# Side-chain swaps in a nanobody against a response regulatory domain

The target is a response regulatory domain-containing protein from an Anaerolineales bacterium. The site combines helical surface with neighboring strands and loops, and presents acidic, basic and hydrophobic side chains. The binder is a nanobody (VHH), numbered sequentially along its chain.

Target sequence: MKTPQALIVEDVSDLSIIFSKAVTAAGYEATCLADGQIAQTYLANHIPDLLVLDIHLPGLRGDMLLKQVQEDTRFSKTKIIIVTADTRRGDELREDADLVLQKPVSYLQLRDLSSRLTAVMDHLHTKPFHSECN

Starting binder: QVQLVETGGGLVQAGGSLRLSCAASGNDFSILPMGWFRQAPGKQRELVAAINILGIPRYADSVKGRFTISRDNTKGSVYLQMNSLKPEDTAVYYCAATIIDSGGLRRKYWGRGTQVTVSS

This is the structural model for those sequences.
Amino acid sequence: MKTPQALIVEDVSDLSIIFSKAVTAAGYEATCLADGQIAQTYLANHIPDLLVLDIHLPGLRGDMLLKQVQEDTRFSKTKIIIVTADTRRGDELREDADLVLQKPVSYLQLRDLSSRLTAVMDHLHTKPFHSECN
Amino acid sequence: QVQLVETGGGLVQAGGSLRLSCAASGNDFSILPMGWFRQAPGKQRELVAAINILGIPRYADSVKGRFTISRDNTKGSVYLQMNSLKPEDTAVYYCAATIIDSGGLRRKYWGRGTQVTVSS
């Protein structure tokens, strides 16, 4: 059974560390990128199971990256968490992602939500994973 | 092939209640984000309530405590219970959902809308 892969795109290093620790605790192997263009290049060659995307990034904007992921069938099974400080923009994007989180986002919040998304993933339905024990 | 049909709109006095329903065919709604949006004349469309793939609701501040979103996974339906209605709630209410289509592409679907009118 493969470890699920998470890509975190977040330019603030303290947040990136918190997000990485949270998804790792939820059972993902995390890759962290701080730049939207680097993330775009990474996604050309990698398909994560989970994308944690800050909408507000330097360089290529996070909403542009989101659109590219949405329009690409390679990511049809990727779960998408958008993180934003912008309430209006987050509400506009509610149906464009699986989850939308308003900053500040805590370690516990992201860990819990990322763990629950693992249960929704299609490829794990026959394992002890179905039980609620870790 | 997803079609979203809203029902339950109508005319109601201030302080009254309505329950909107949105029915969709073809997909398992237990895993799709769904939401209710509204548009009053001359205003931009705004989020009212949404329910994500984990079943966690989100409400606009203007409706918190008065509106409740829920879903029935067996019927593929989402509901909006609207209590303590105010004239400000008058709008066309739209159901929206995102699904992954047969080609693997994420697509947002909108219903045709249902009118809610709250008289003073």

All complexes described here are computed models, and the binding outcomes drawn from them are predictions rather than measurements. Each candidate carries swaps in the binder and is compared with the parent sequence, the best design up to that point.

## The target's Asp91 to Asp96 stretch

Judged against the parent sequence, the K108S candidate's predicted hold on the target is far looser. In the parent, Lys108 of CDR3 lies against target Glu95 and forms a salt bridge with Asp96. Serine has neither the reach nor the charge to do this, which probably explains why no reliable complex emerges.

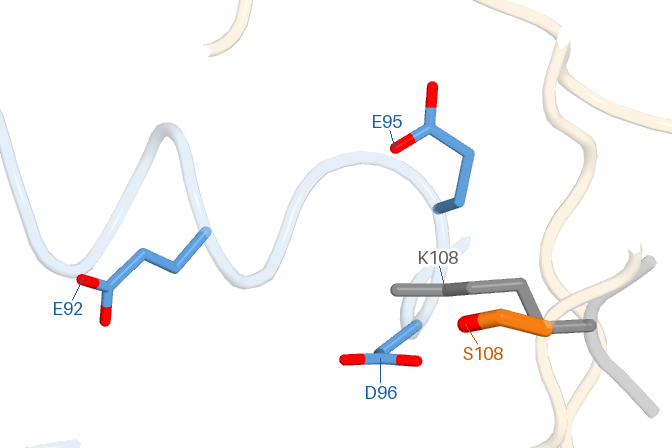
K108S, laid onto the parent's pose, is shown with target Glu92, Glu95 and Asp96, with the old side chain gray, the new one orange and target residues blue. Here and below, any dashes link polar atoms that lie close in one sampled model; the description keeps to bonds found in a majority of the models.

Next, M34D+R58N+L105R is examined, and predicted binding is greatly diminished. In the parent, Met34 of CDR1 grazes target Glu95, Arg58 of CDR2 pairs with target Asp91, and Leu105 of CDR3 rests on target Glu71 and Thr73. The candidate has no dependable pose. Removing the ion pair or placing an acid near Glu95 could be costly, but the effects cannot be separated.

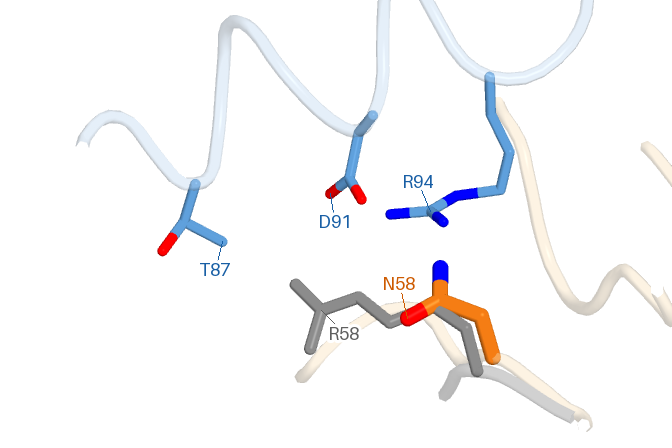
R58N is shown with target Thr87, Asp91 and Arg94.

For P33K+R58F+G104N, modeled binding is sharply reduced. Phenylalanine cannot supply the polar contact of binder Arg58 with target Asp91. The other swaps enlarge CDR1 Pro33, which skims target Arg94, Glu95, Ala97 and Asp98, and CDR3 Gly104, which skims target Thr73 and Ser76. Without a trustworthy pose, the cause stays open.

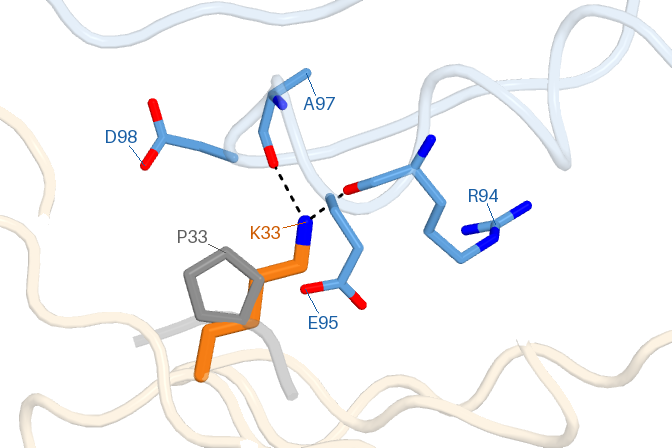
P33K is shown with target Arg94, Glu95, Ala97 and Asp98.

In the G35H+R58A+T98Y candidate, predicted recognition of the target is poorer. The parent hydrogen-bonds to target Glu95 through the backbone of Gly35 in CDR1 and through Thr98 in CDR3. Rings at these positions may crowd Glu95, while alanine gives up the bridge to target Asp91. The placement is too uncertain to confirm either idea, and the starting binder remains the parent.

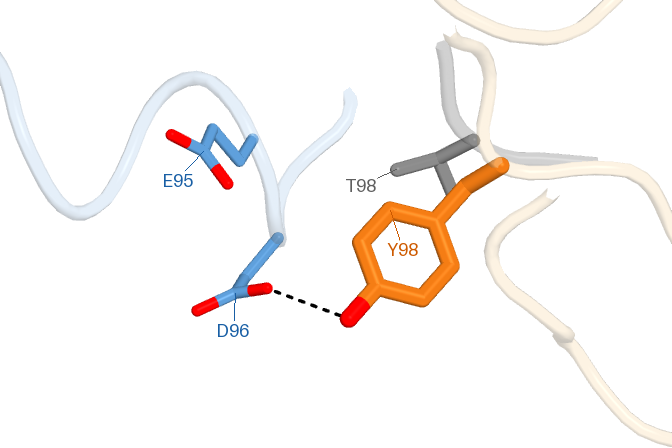
T98Y is shown with target Glu95 and Asp96.

## The CDR3 loop and binder position 58

With L105I in place, the binder is predicted to roughly match the parent sequence. Isoleucine covers target Glu71 and Thr73 as leucine does, suggesting that either branched shape fits. Binder Arg106 gains a hydrogen bond to the backbone of target Phe75, while binder Ile53 loses contact with target Lys79. The swap is not retained.

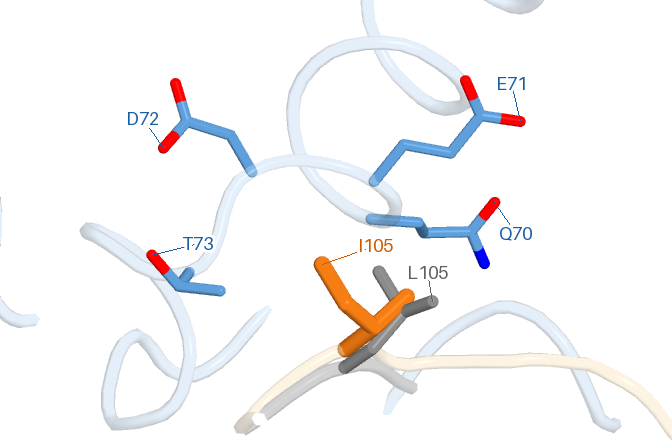
L105I is shown with target Gln70, Glu71, Asp72 and Thr73.

Following R58H, the binder is expected to bind more strongly. Binder Arg58 bridges to target Asp91 but also brings positive charge close to target Arg94. Histidine stays against Arg94 and hydrogen-bonds to both residues. A mostly neutral ring that can donate and accept hydrogen bonds plausibly suits this mixed-charge pair by relieving repulsion while keeping polar contact. Elsewhere, binder Arg106 trades its salt bridge with target Asp98 for a hydrogen bond to the Phe75 backbone. This candidate becomes the parent.

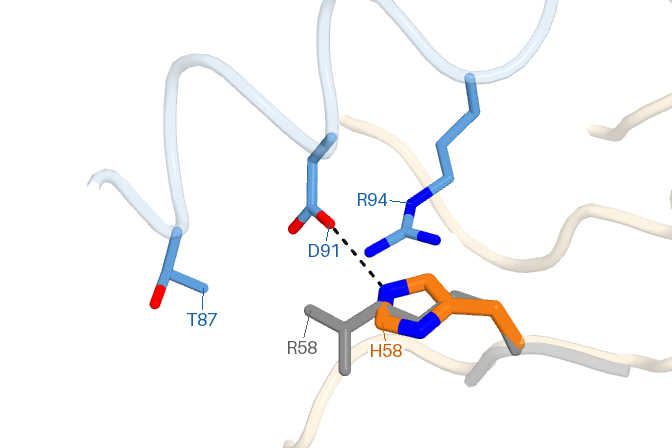
R58H is shown with target Thr87, Asp91 and Arg94.

Relative to this parent, L32S+I100L+L105I has a firmer predicted hold. In CDR3, Leu100 settles against target Ser76, which isoleucine only brushes, and Ile105 adds target Asp72 to the Glu71 and Thr73 contacts. In CDR1, Ser32 gives up a marginal touch on target Asp98. Binder Gly35 loses its bond to target Glu95, but binder Thr98 gains hydrogen bonds to the Glu95 backbone and Asp96, and Lys108 gains a salt bridge to Glu95. Closer seating of CDR3 may underlie the gain, though no single swap can be credited. All three are carried forward.

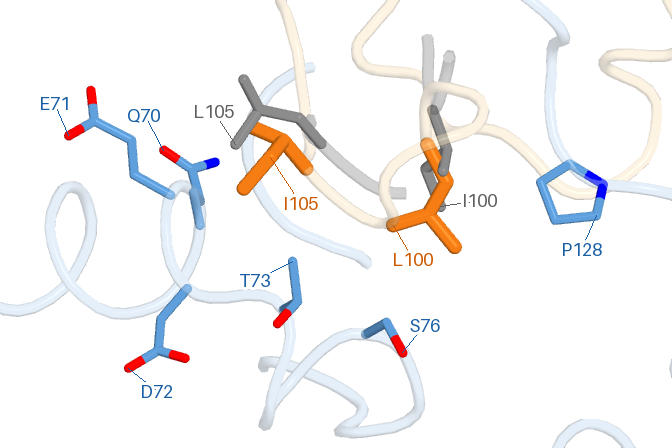
L105I and I100L are shown with target Gln70, Glu71, Asp72, Thr73, Ser76 and Pro128.

When D101E+G104K+R106Y is examined, predicted binding is severely diminished. In the parent's CDR3, Asp101 has no lasting contact and Gly104 lies at the edge of the site, whereas Arg106 rests on target Gln70 and hydrogen-bonds to the backbone of Phe75, Ser76 and Thr78. Tyrosine is unlikely to reproduce that network, and lysine may strain the loop. No credible pose is obtained.

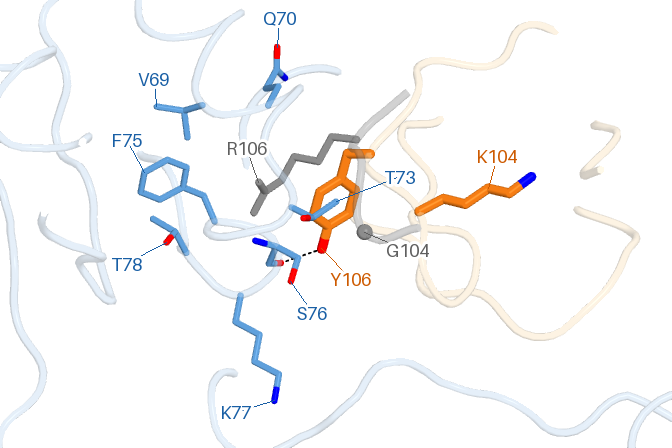
R106Y and G104K are shown with target Val69, Gln70, Thr73, Phe75, Ser76, Lys77 and Thr78.

For S30T+L100F+S102N, modeled binding is reduced. Binder positions 30 and 102 stay clear of the target, and Phe100 meets target Ser76 as leucine does. The losses lie elsewhere: binder Leu47 leaves target Arg94, binder Ala96 leaves target Glu95, and binder Thr98 loses its backbone pairing with Glu95. The larger ring might shift CDR3, but it is not tested alone.

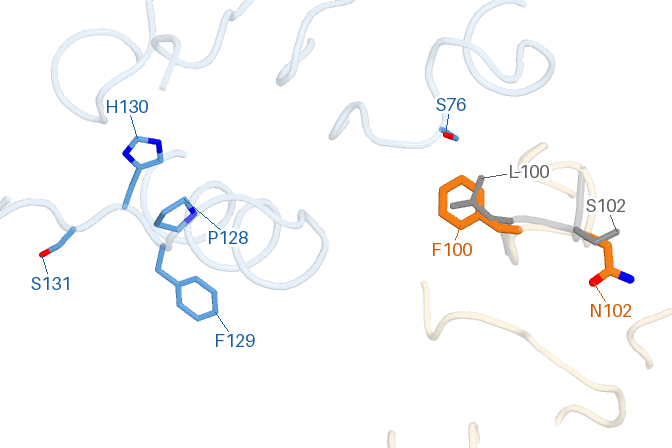
L100F and S102N are shown with target Ser76, Pro128, Phe129, His130 and Ser131.

## CDR2, the rim and the base of CDR3

In the I31D+G55D+G103S candidate, predicted recognition is better. Neither Asp31 in CDR1 nor Asp55 in CDR2 steadily touches the target, and Ser103 in CDR3 only grazes target Thr73, as glycine does. Binder Ile53 gains a backbone-to-backbone hydrogen bond with target Asp98, while framework Leu47 loses contact with target Arg94. The swapped residues' own contacts do not explain the gain, which may come through loop shape. This candidate is the new parent.

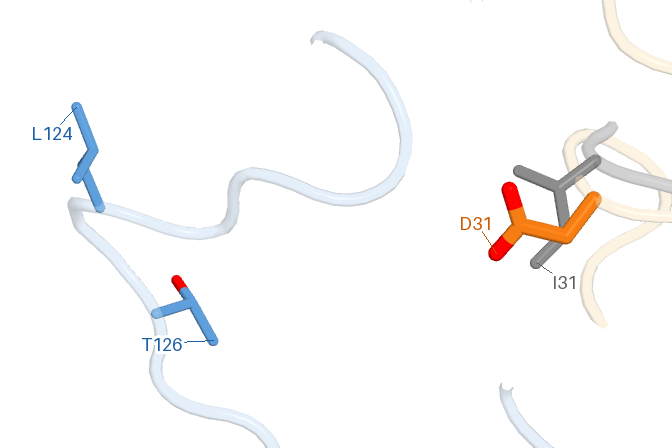
I31D is shown with target Leu124 and Thr126.

With L54Y+H58W+R106L in place, the binder is predicted to fall far short of the parent sequence. Leu54 of CDR2 ordinarily nestles against target Leu99, Arg116 and Leu117, where tyrosine may be too large. Tryptophan lacks the donor and acceptor pairing of binder His58, and leucine cannot make the side-chain hydrogen bonds of binder Arg106. Any of these could account for the absence of a reliable pose.

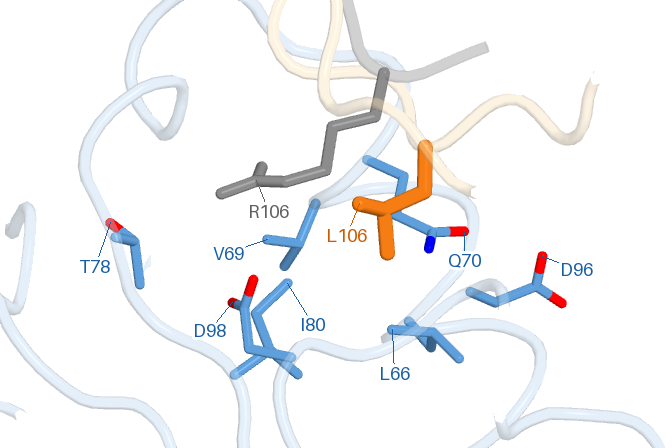
R106L, laid onto the parent's pose, is shown with target Leu66, Val69, Gln70, Thr78, Ile80, Asp96 and Asp98.

Following A97S+G104R+R106G, the binder is expected to bind much more weakly, and its position on the target is unresolved. Binder Ala97 only brushes target Glu95 in the parent, while Arg106 ties CDR3 to the backbone of target Phe75 and Thr78. An arginine at binder position 104 does not rescue its removal, suggesting that charge alone is insufficient, although losing Gly104 may itself be harmful.

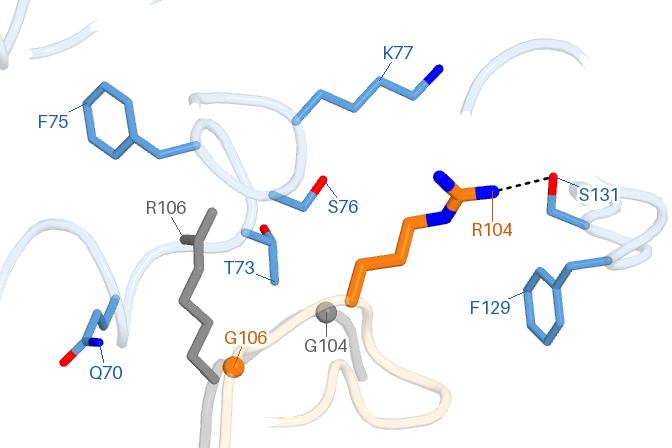
R106G and G104R are shown with target Gln70, Thr73, Phe75, Ser76, Lys77, Phe129 and Ser131.

Compared with the parent sequence, L54P+T98I+S103G has a far looser predicted hold, with no convincing pose. Proline restricts the CDR2 backbone where Leu54 hydrogen-bonds to target Arg116. Isoleucine lacks the hydroxyl that binder Thr98 offers to target Glu95 and Asp96. These are likelier causes than S103G, which restores a residue found in earlier parents.

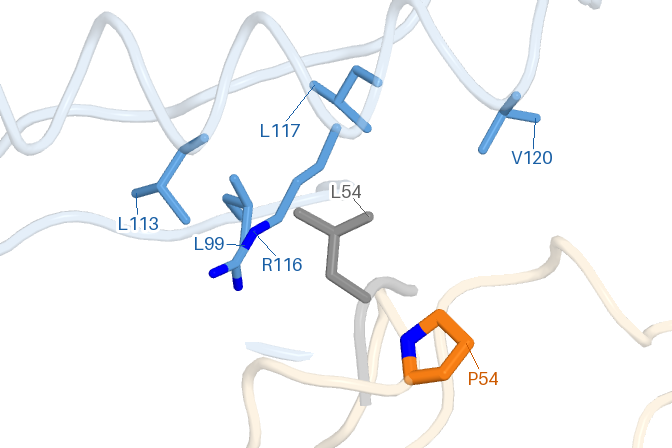
L54P is shown with target Leu99, Leu113, Arg116, Leu117 and Val120.

Here A97Y is examined, and it diminishes predicted binding. At the base of CDR3, alanine lightly touches target Glu95, whereas tyrosine finds no steady partner. Binder Arg106 gains contact with target Ser76, but binder Ile53 loses its backbone bond to target Asp98. The bulky ring may disturb the seating of the loops.

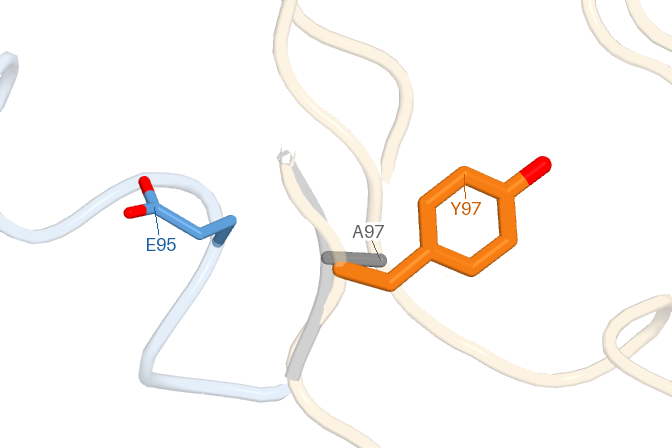
A97Y is shown with target Glu95.

For L54Y+S103Y+K108R, modeled binding drops steeply and no pose can be trusted. Tyrosines replace binder Leu54 at the hydrophobic patch and binder Ser103 near target Thr73. Arginine keeps the charge of binder Lys108 but alters the geometry presented to target Glu95 and Asp96. Both L54Y candidates fare badly, although neither isolates that swap.

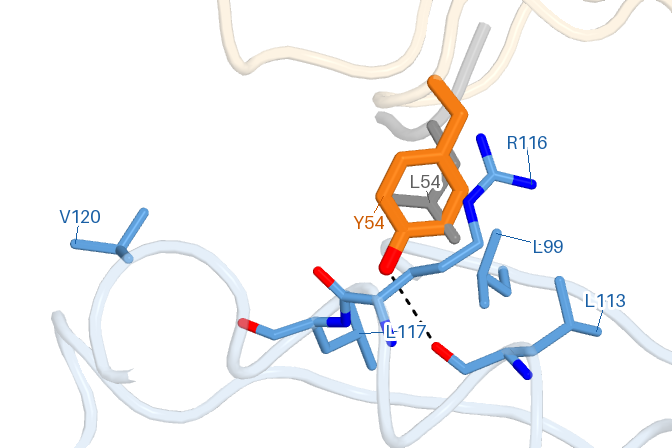
L54Y is shown with target Leu99, Leu113, Arg116, Leu117 and Val120.

In the I56D candidate, predicted recognition is essentially intact. Ile56 of CDR2 skims target Leu113 and Arg116, and aspartate forms a salt bridge with Arg116. The cost of stripping water from these charges may cancel the benefit. The parent sequence is kept.

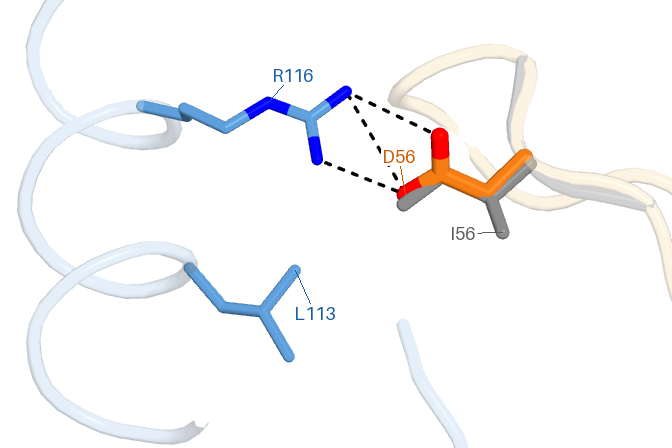
I56D is shown with target Leu113 and Arg116.

## The whole interface

The best design carries I31D+L32S+G55D+R58H+I100L+G103S+L105I. It is predicted to bind far better than the starting binder, with moderate confidence in the modeled interface.

Final binder: QVQLVETGGGLVQAGGSLRLSCAASGNDFSDSPMGWFRQAPGKQRELVAAINILDIPHYADSVKGRFTISRDNTKGSVYLQMNSLKPEDTAVYYCAATILDSSGIRRKYWGRGTQVTVSS

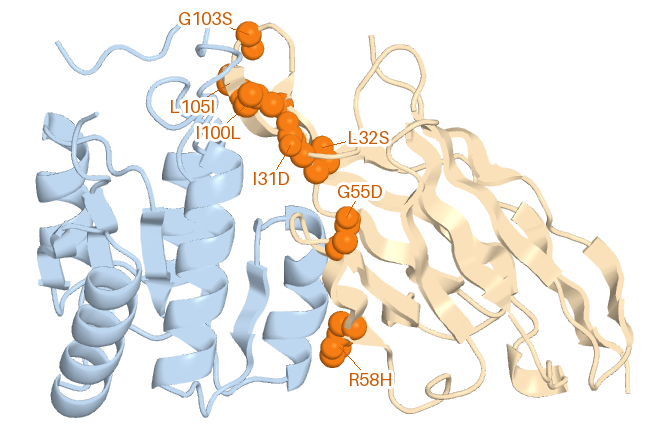
The final complex is shown with the target pale blue, the binder pale orange and side chains that differ from the start as orange spheres.

The predictions favor a binder that meets the target's Glu95 and Asp96 with lysine at position 108 and a small hydroxyl side chain at 98. Facing target Asp91 and Arg94, they favor histidine over arginine at 58. Aliphatic residues at binder positions 53 and 54 cover the patch around target Leu99 and Leu117, others at 100 and 105 rest on target Ser76 and Glu71, and binder Arg106 reaches the target backbone at Phe75 and Thr78. Single swaps test only some of these preferences, notably those at 58 and 108.

The models disfavor serine at binder position 108 and a large ring at 97. Candidates that replace binder Leu54, Thr98, Gly104 or Arg106 also fare poorly, though always in combination with other swaps. An added salt bridge at the rim, as at position 56, need not improve predicted binding.